# Designing a nanobody against a pentapeptide repeat protein

The target is a pentapeptide repeat-containing protein from Mariprofundus, or possibly one domain of it.

Target sequence: MEDVTDNPLKKKICRLLQDGMVEEVNTLLAGRDVFSLAGANLRSANLQGLHANGIDFSNAYFRSANLKGLDMRSCTLEGASLHGAKIAGTYFPEELMPDEILLSVSHGTRLRYR

The binder is a 121-residue nanobody.

Starting sequence: QVQLQESGGGLVQAGGSLRLSCAASGRSSIPNLMGWYRQAPGKERELVATITSGGSIKYADSVRGRFTIARDNAKNTVYLQMNSLNPEDTAVYYCNAMLFDPRLRMFDEYWGQGTQVTVSS

Modelled complex:
């Protein structure tokens, strides 16, 4: 189990995403099956173009983030918050019902899996 | 394919009211989300209000208490009742709809052509 507070690569990836450096993140995570960004603060981040396969976004904060076109079907999103996120064309894991996603976008509720 | 048709815009005196309507057509399923955005000259398009098919509502802070959103799922129509209008409400108002595609597991987004609302002092 990864310790979130002691993972310098996670902190670097979060900072790069916050700065819009998506291609650099894609390079750094290339070849990994999974990677944890659990609890990450991604408020207002533009994540377009991110290769999100296998990323654990549990409990992450996406307030006002741009998720347009992202393929998040293999991501973990339980507990994440999407308040005001842009989700046109975003693909979501099968565990999330569309009404749960929309409630999170409109009110910032944490996503629950079914 | 979904088509959105707005109506109800126009010129109104400050303190007045208008009611916008937007009908969605072209598919039998109801949109998961419908709403209104607006764009004043020289500004970015901003959220005004949204409502889900289940009735969950969100308002922008600038309109809370003055505007009321409602929808009629049987008619696939969303309404925006705008009361206590002031000149800063002057904008083109755009209808927005999102439909979930269960096969692709993604949301399709649709926009209307917009209706002008002008509030004079």
């Amino acid at each position: 189990m990864e310790d979130v507070t002691d993972n310098p690569l996670k902190k670097k990836i979060c900072r790069l995403l916050q700065d819009g450096m998506v291609e650099e993140v894609n390079t750094l995570l290339a070849g990994r099956d999974v990677f944890s960004l659990a609890g990450a603060n991604l408020r207002s981040a533009n994540l377009q173009g991110l290769h999100a396969n296998g990323i654990d976004f549990s409990n992450a904060y996406f307030r006002s983030a741009n998720l347009k076109g992202l393929d998040m079907r293999s991501c973990t999103l339980e507990g994440a918050s999407l308040h005001g996120a842009k989700i046109a064309g975003t693909y979501f894991p099968e565990e999330l019902m569309p009404d749960e996603i929309l409630l999170s976008v409109s009110h910032g509720t944490r996503l629950r899996y079914r | 394919q979904v088509q959105l048709q707005e109506s109800g815009g126009g010129l109104v005196q400050a303190g007045g009211s208008l009611r916008l309507s937007c009908a969605a057509s072209g598919r039998s399923s109801i949109p998961n989300l419908m709403g209104w955005y607006r764009q004043a000259p020289g500004k970015e398009r901003e959220l005004v209000a949204t409502i889900t098919s289940g009735g969950s509502i969100k308002y922008a802070d600038s309109v809370r208490g003055r505007f009321t959103i409602a929808r009629d799922n049987a008619k696939n129509t969303v309404y925006l009742q705008m009361n206590s209008l002031n000149p800063e409400d002057t904008a083109v108002y755009y209808c927005n709809a999102m439909l979930f595609d269960p096969r692709l597991r993604m949301f399709d987004e649709y926009w209307g052509q917009g209706t002008q609302v002008t509030v004079s002092s």

The site spans a loop stretch, the target's Ile87 to Leu96, and a helical surface from Pro98 to His107, along with Lys68, Arg73 and His83. Residues are numbered sequentially along each chain, not by an antibody scheme. All structures and changes in binding here are computed, and none is measured. Each step edits the running best and is compared with it.

## Step 1

What does F100Y do in the binder's CDR3?

It ranks about the same, so the starting design stays. Tyrosine rests against the target's Pro98 as phenylalanine did, and its hydroxyl finds no partner. The binder's Arg105 loses hydrogen bonds to the target's Pro93 and Leu96 backbone and approaches the like-charged Arg73, with no evident net cost.

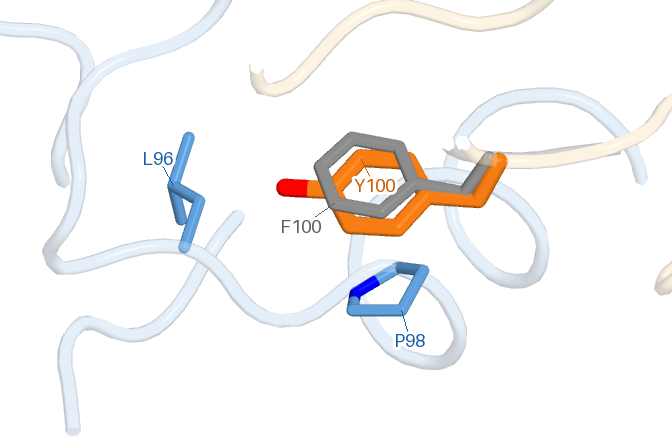
F100Y beside the target's Leu96 and Pro98, with the old side chain gray, the new one orange and target residues blue. Throughout, dashed lines are the polar contacts of just the one model drawn; only those that persist from model to model count as bonds in the text.

## Step 2

How does M106L, also in CDR3, compare?

It ranks lower and is dropped. The binder's Met106 lies along the target's Gly89, Thr90 and Tyr91, while leucine misses Thr90. A flexible, unbranched chain may follow this loop more closely.

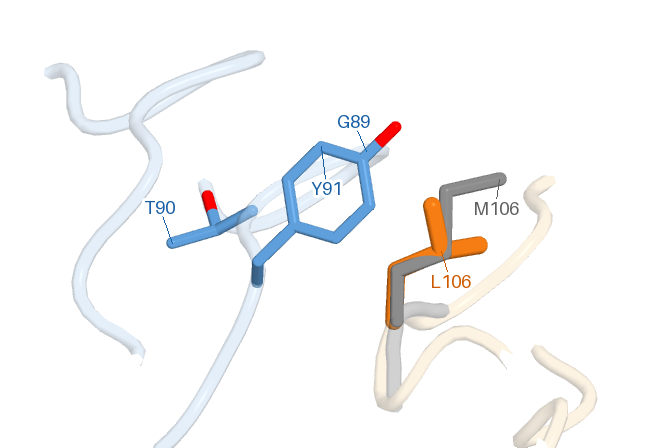
M106L with the target's Gly89, Thr90 and Tyr91.

## Step 3

What follows from F100G?

The design ranks far lower and is discarded. Glycine removes the ring that met the target's Pro98, and the binder can no longer be placed reliably. Lost hydrophobic contact and a floppier CDR3 are both plausible causes.

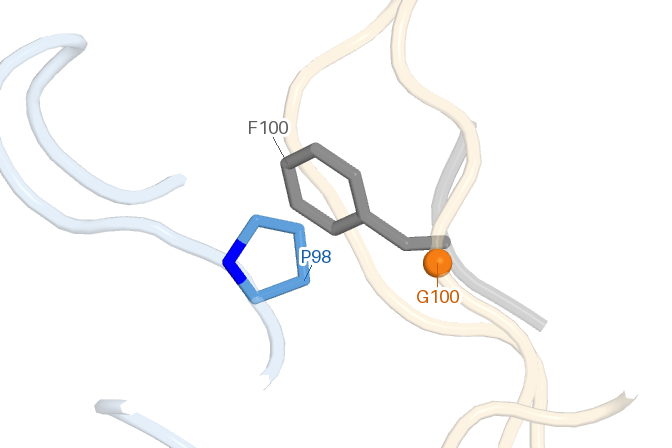
F100G near the target's Pro98.

## Step 4

And F100W at the same position?

This is expected to be a stronger binder and becomes the running best. Tryptophan keeps the target's Pro98 and also reaches Phe92 and Ile101, although the binder's Phe107 gives up its own contact with Phe92. The larger ring system probably covers more of this hydrophobic patch.

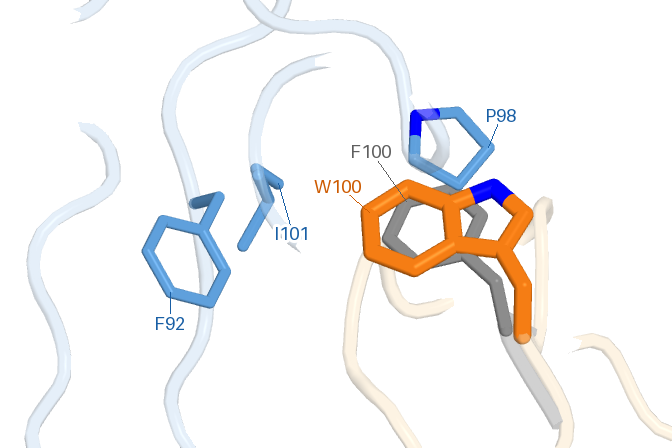
F100W with the target's Phe92, Pro98 and Ile101.

## Step 5

How does the CDR3 pair R105Q+E109D fare?

It ranks lower, and neither edit is kept. The binder's Arg105 hydrogen-bonds to the target's backbone at Phe92, Pro93, Glu94 and Leu96. Of these bonds, glutamine retains only that to Pro93 and the main-chain pairing with Phe92. The binder's Asp109 meets the target's Ala88 as glutamate did, and its Lys58 gains a bond to His83. The thinner network at 105 is the likelier cause, though untested alone.

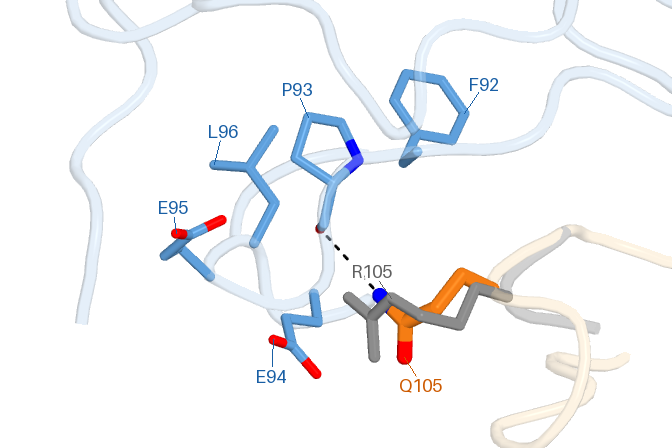
R105Q with the target's Phe92 through Leu96.

## Step 6

Does T50S in CDR2 make a difference?

The ranking is essentially unchanged, and the running best stands. Threonine only grazes the target's Ser106, and serine has no lasting contact, while the binder's Lys58 gains a hydrogen bond to that target residue's backbone. Threonine's methyl group seems to matter little.

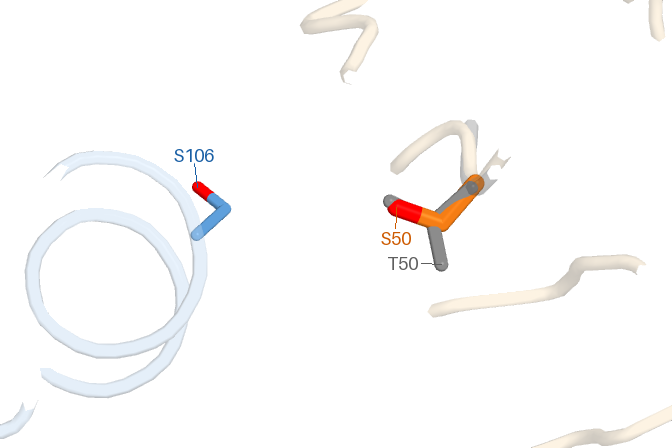
T50S near the target's Ser106.

## Step 7

What comes of L33M+T50I+L104D+F107I?

The combination ranks far lower and is dropped. With no dependable binding geometry, only the old contacts offer clues. The binder's Leu33 (CDR1) meets the target's Leu102, its Leu104 meets Tyr91, and its Phe107 sits among Ile87, Pro98, Ile101 and Leu102. Removing that ring or putting a charge beside Tyr91 could each be costly.

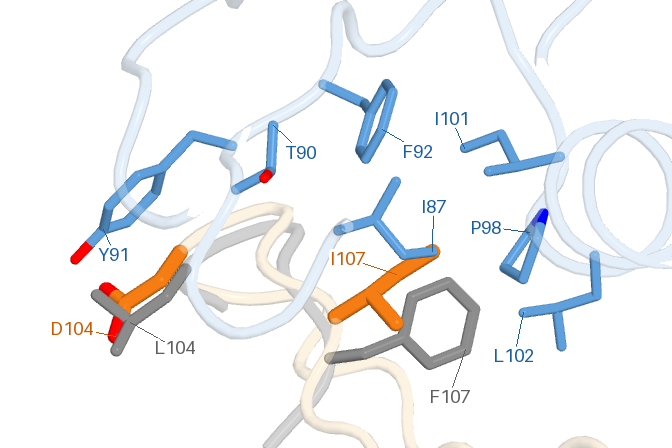
F107I and L104D with the target's Ile87, Tyr91, Pro98, Ile101 and Leu102.

## Step 8

Where does M98F in CDR3 land?

It is expected to be a weaker binder, so methionine stays. The side chain's contact moves from the target's Ile87 to Ala88, suggesting that a rigid ring fits poorly where methionine lay.

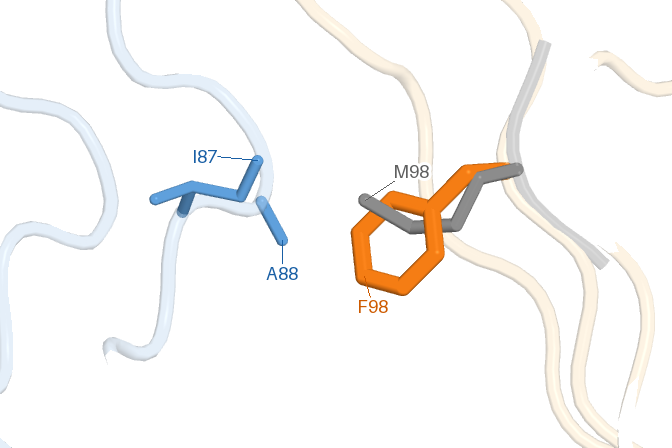
M98F with the target's Ile87 and Ala88.

## Step 9

What happens with N32Q+L104Y+R105T+F107W?

It ranks far lower and is set aside. The predicted placement is too uncertain to read new contacts. Threonine is presumably too short to replace the bonds of the binder's Arg105, and tryptophan may crowd the hydrophobic site of its Phe107. Neither effect can be separated from the other edits.

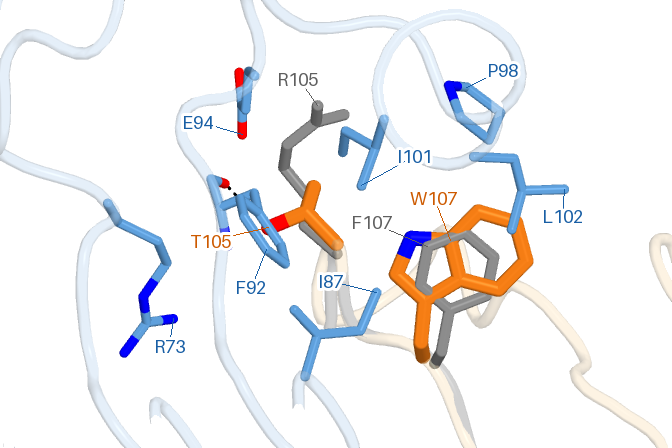
F107W and R105T with the target's Arg73, Ile87, Phe92, Glu94, Pro98, Ile101 and Leu102.

## Step 10

How about I30T+S56V, in CDR1 and CDR2?

The pair ranks higher, and both edits carry forward. Binder position 30 has no stable target contact before or after. Unlike serine, Val56 brushes the target's Leu103, Ser106 and His107. A small hydrophobic group may suit this helical surface, but such light contact does not establish the cause.

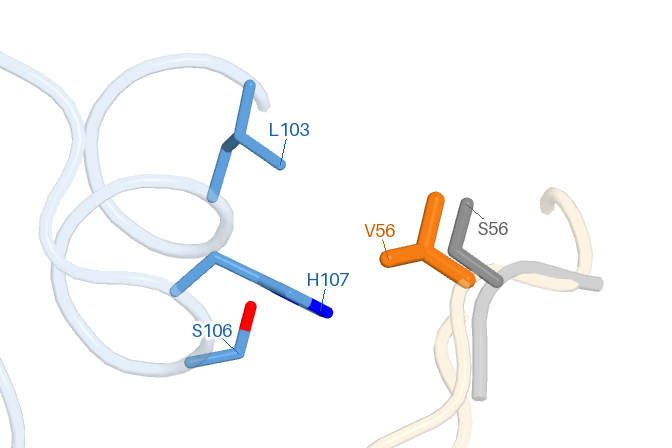
S56V with the target's Leu103, Ser106 and His107.

## Step 11

What is the effect of S53V+M98L+P102S+D108N?

The result is expected to be a stronger binder and takes over as the running best. Binder positions 53, 102 and 108 make no sustained target contact in either form. Its Met98 lay against the target's Ile87 and Ala88, whereas leucine only skims Ile87 and Leu102. Meanwhile the binder's Val56 settles onto the target's Leu103. An indirect improvement in fit is possible, but no single edit can be credited.

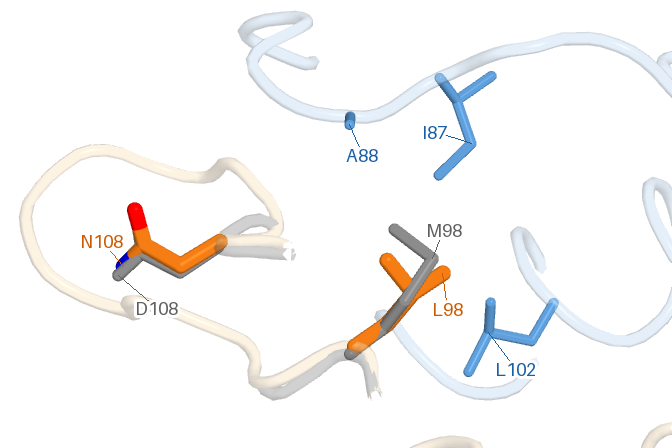
M98L and D108N with the target's Ile87, Ala88 and Leu102.

## Step 12

How does L98Q+F107Y perform?

It ranks far lower, and both edits are dropped. The binder's Gln98 skims the same residues as leucine. Its Tyr107 keeps phenylalanine's contacts and adds a hydrogen bond to the target's Pro98 backbone, while its Val56 loses its hold on Leu103. Both edits bring polar groups into hydrophobic surroundings, where shedding water may cost more than the new bond repays.

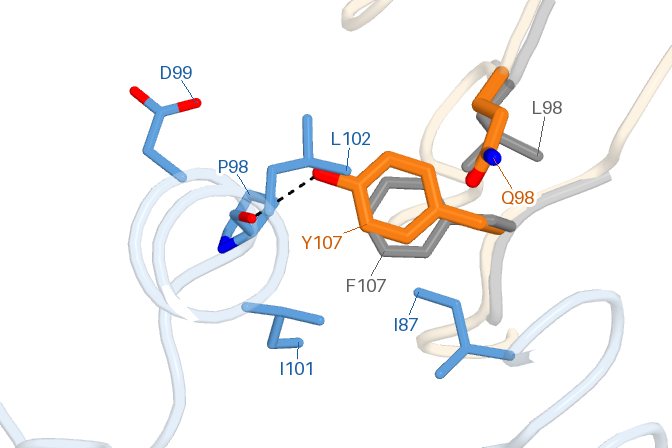
F107Y and L98Q with the target's Ile87, Pro98, Asp99, Ile101 and Leu102.

## Step 13

What does N32I+K58Y+R105N+M106Q yield?

It is expected to be a much weaker binder and is not kept. There are gains: the binder's Ile32 sits more firmly on the target's Pro98 and Leu102, and its Gln106 hydrogen-bonds to Gly89 and Tyr91. However, its Tyr58 loses lysine's contacts with the target's His83 and Ser106, and its Asn105 keeps only the main-chain pairing with Phe92 and a contact with Glu94. The binder's Val56 and Ile57 also lose contacts on the helix. These losses probably outweigh the gains.

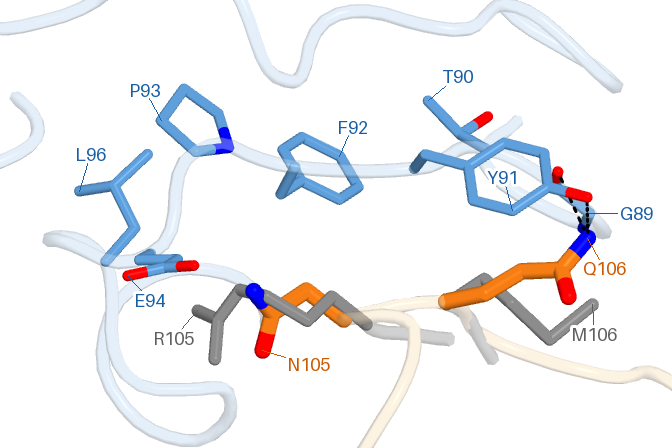
R105N and M106Q along the target's Gly89 through Glu94 and Leu96.

## Step 14

Where does L33M+W100L+L104F+F107Y rank?

It ranks far lower, leaving the running best in place. The binder's Met33 and Phe104 keep their target partners, Leu102 and Tyr91. Its Leu100 holds only Pro98, losing Phe92 and Ile101. Its Tyr107 again bonds to the target's Pro98 backbone but loses close contact with Pro98 and Ile101, and its Lys58 and Arg105 shed hydrogen bonds. Poorer coverage of the hydrophobic patch is a likely contributor.

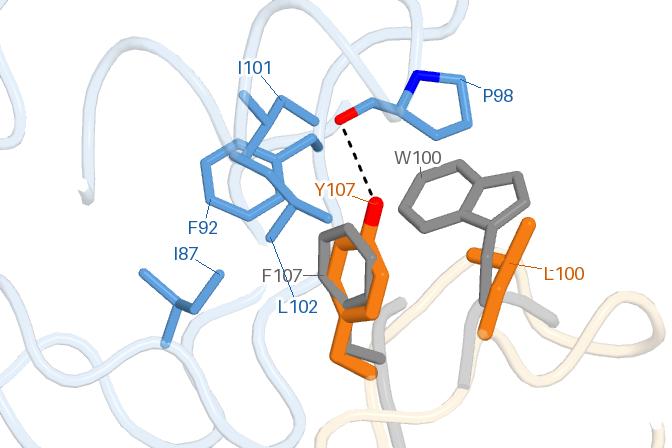
F107Y and W100L with the target's Ile87, Phe92, Pro98, Ile101 and Leu102.

## Step 15

What results from V56F+I57A+L98W+M106F?

This design ranks far lower and is discarded. The binder's Trp98 meets the target's Ile87 and Ala88, and its Phe106 keeps Gly89 and Tyr91. But CDR2 loses much of its grip: Phe56 lets go of the target's Leu103, Ala57 lacks the earlier backbone bond to His107, and Lys58 leaves His83 and Ser106. The binder's Leu33 also loses Leu102. The added bulk may push the binder off the helix.

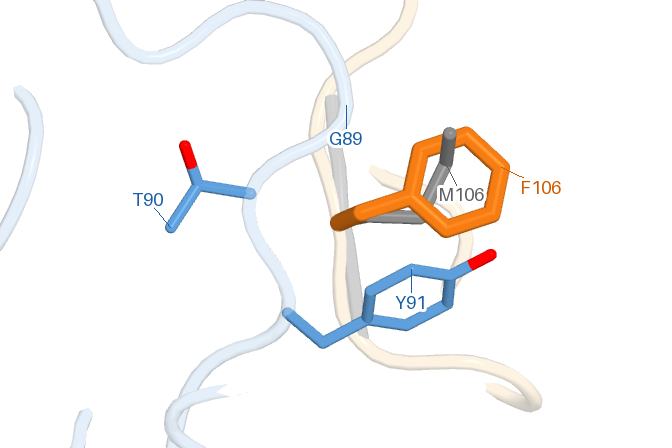
M106F with the target's Gly89, Thr90 and Tyr91.

## Step 16

What does T50K+T52L+W100F+F107L do?

It is expected to be a much weaker binder, so the running best stays. In CDR2, Lys50 presses against the target's Ser106, and Leu52 meets Leu102 as threonine did. The binder's Phe100 gives up the target's Phe92 and Ile101, reversing step 4. Its Leu107 gains Phe92 and a backbone bond to Thr90 but loses Pro98 and Ile101. Shrinking both side chains probably leaves the patch underfilled, though the CDR2 edits may share the blame.

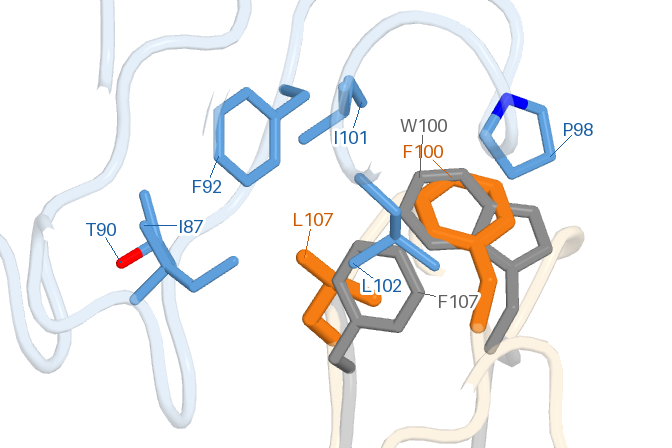
F107L and W100F with the target's Ile87, Thr90, Phe92, Pro98, Ile101 and Leu102.

## What this target wants

The overall best comes from step 11 and carries I30T+S53V+S56V+M98L+F100W+P102S+D108N. It ranks far higher than the start, and its interface is predicted with confidence.

Final sequence: QVQLQESGGGLVQAGGSLRLSCAASGRSSTPNLMGWYRQAPGKERELVATITVGGVIKYADSVRGRFTIARDNAKNTVYLQMNSLNPEDTAVYYCNALLWDSRLRMFNEYWGQGTQVTVSS

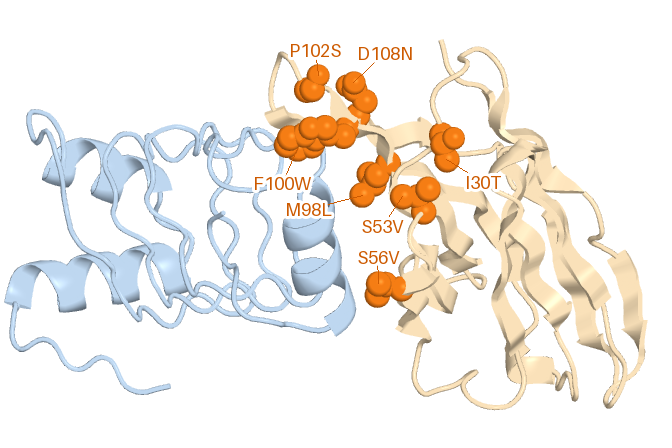
The final complex, with the target pale blue, the binder pale orange and side chains that differ from the start as orange spheres.

The predictions favor large hydrophobic rings in CDR3 over the patch formed by the target's Ile87, Phe92, Pro98, Ile101 and Leu102. Tryptophan at binder position 100 is the only gain traced to a single edit. Phenylalanine is favored at 107, though its replacements all came with other edits.

Along the target's loop, they favor the binder's Arg105 as a long hydrogen-bond donor to the backbone, with flexible Met106 and hydrophobic Leu104 against Tyr91. On the helix, the favored design uses modest side chains at binder positions 33, 52 and 56, a backbone bond from Ile57 to the target's His107, and Lys58 reaching His83 and Ser106.

The predictions argue against glycine at binder position 100, leucine at 106 and aromatic bulk at 98. Less directly, they discourage shortening Arg105, changing Phe107 or adding polar groups at the hydrophobic patch, even when a new hydrogen bond forms.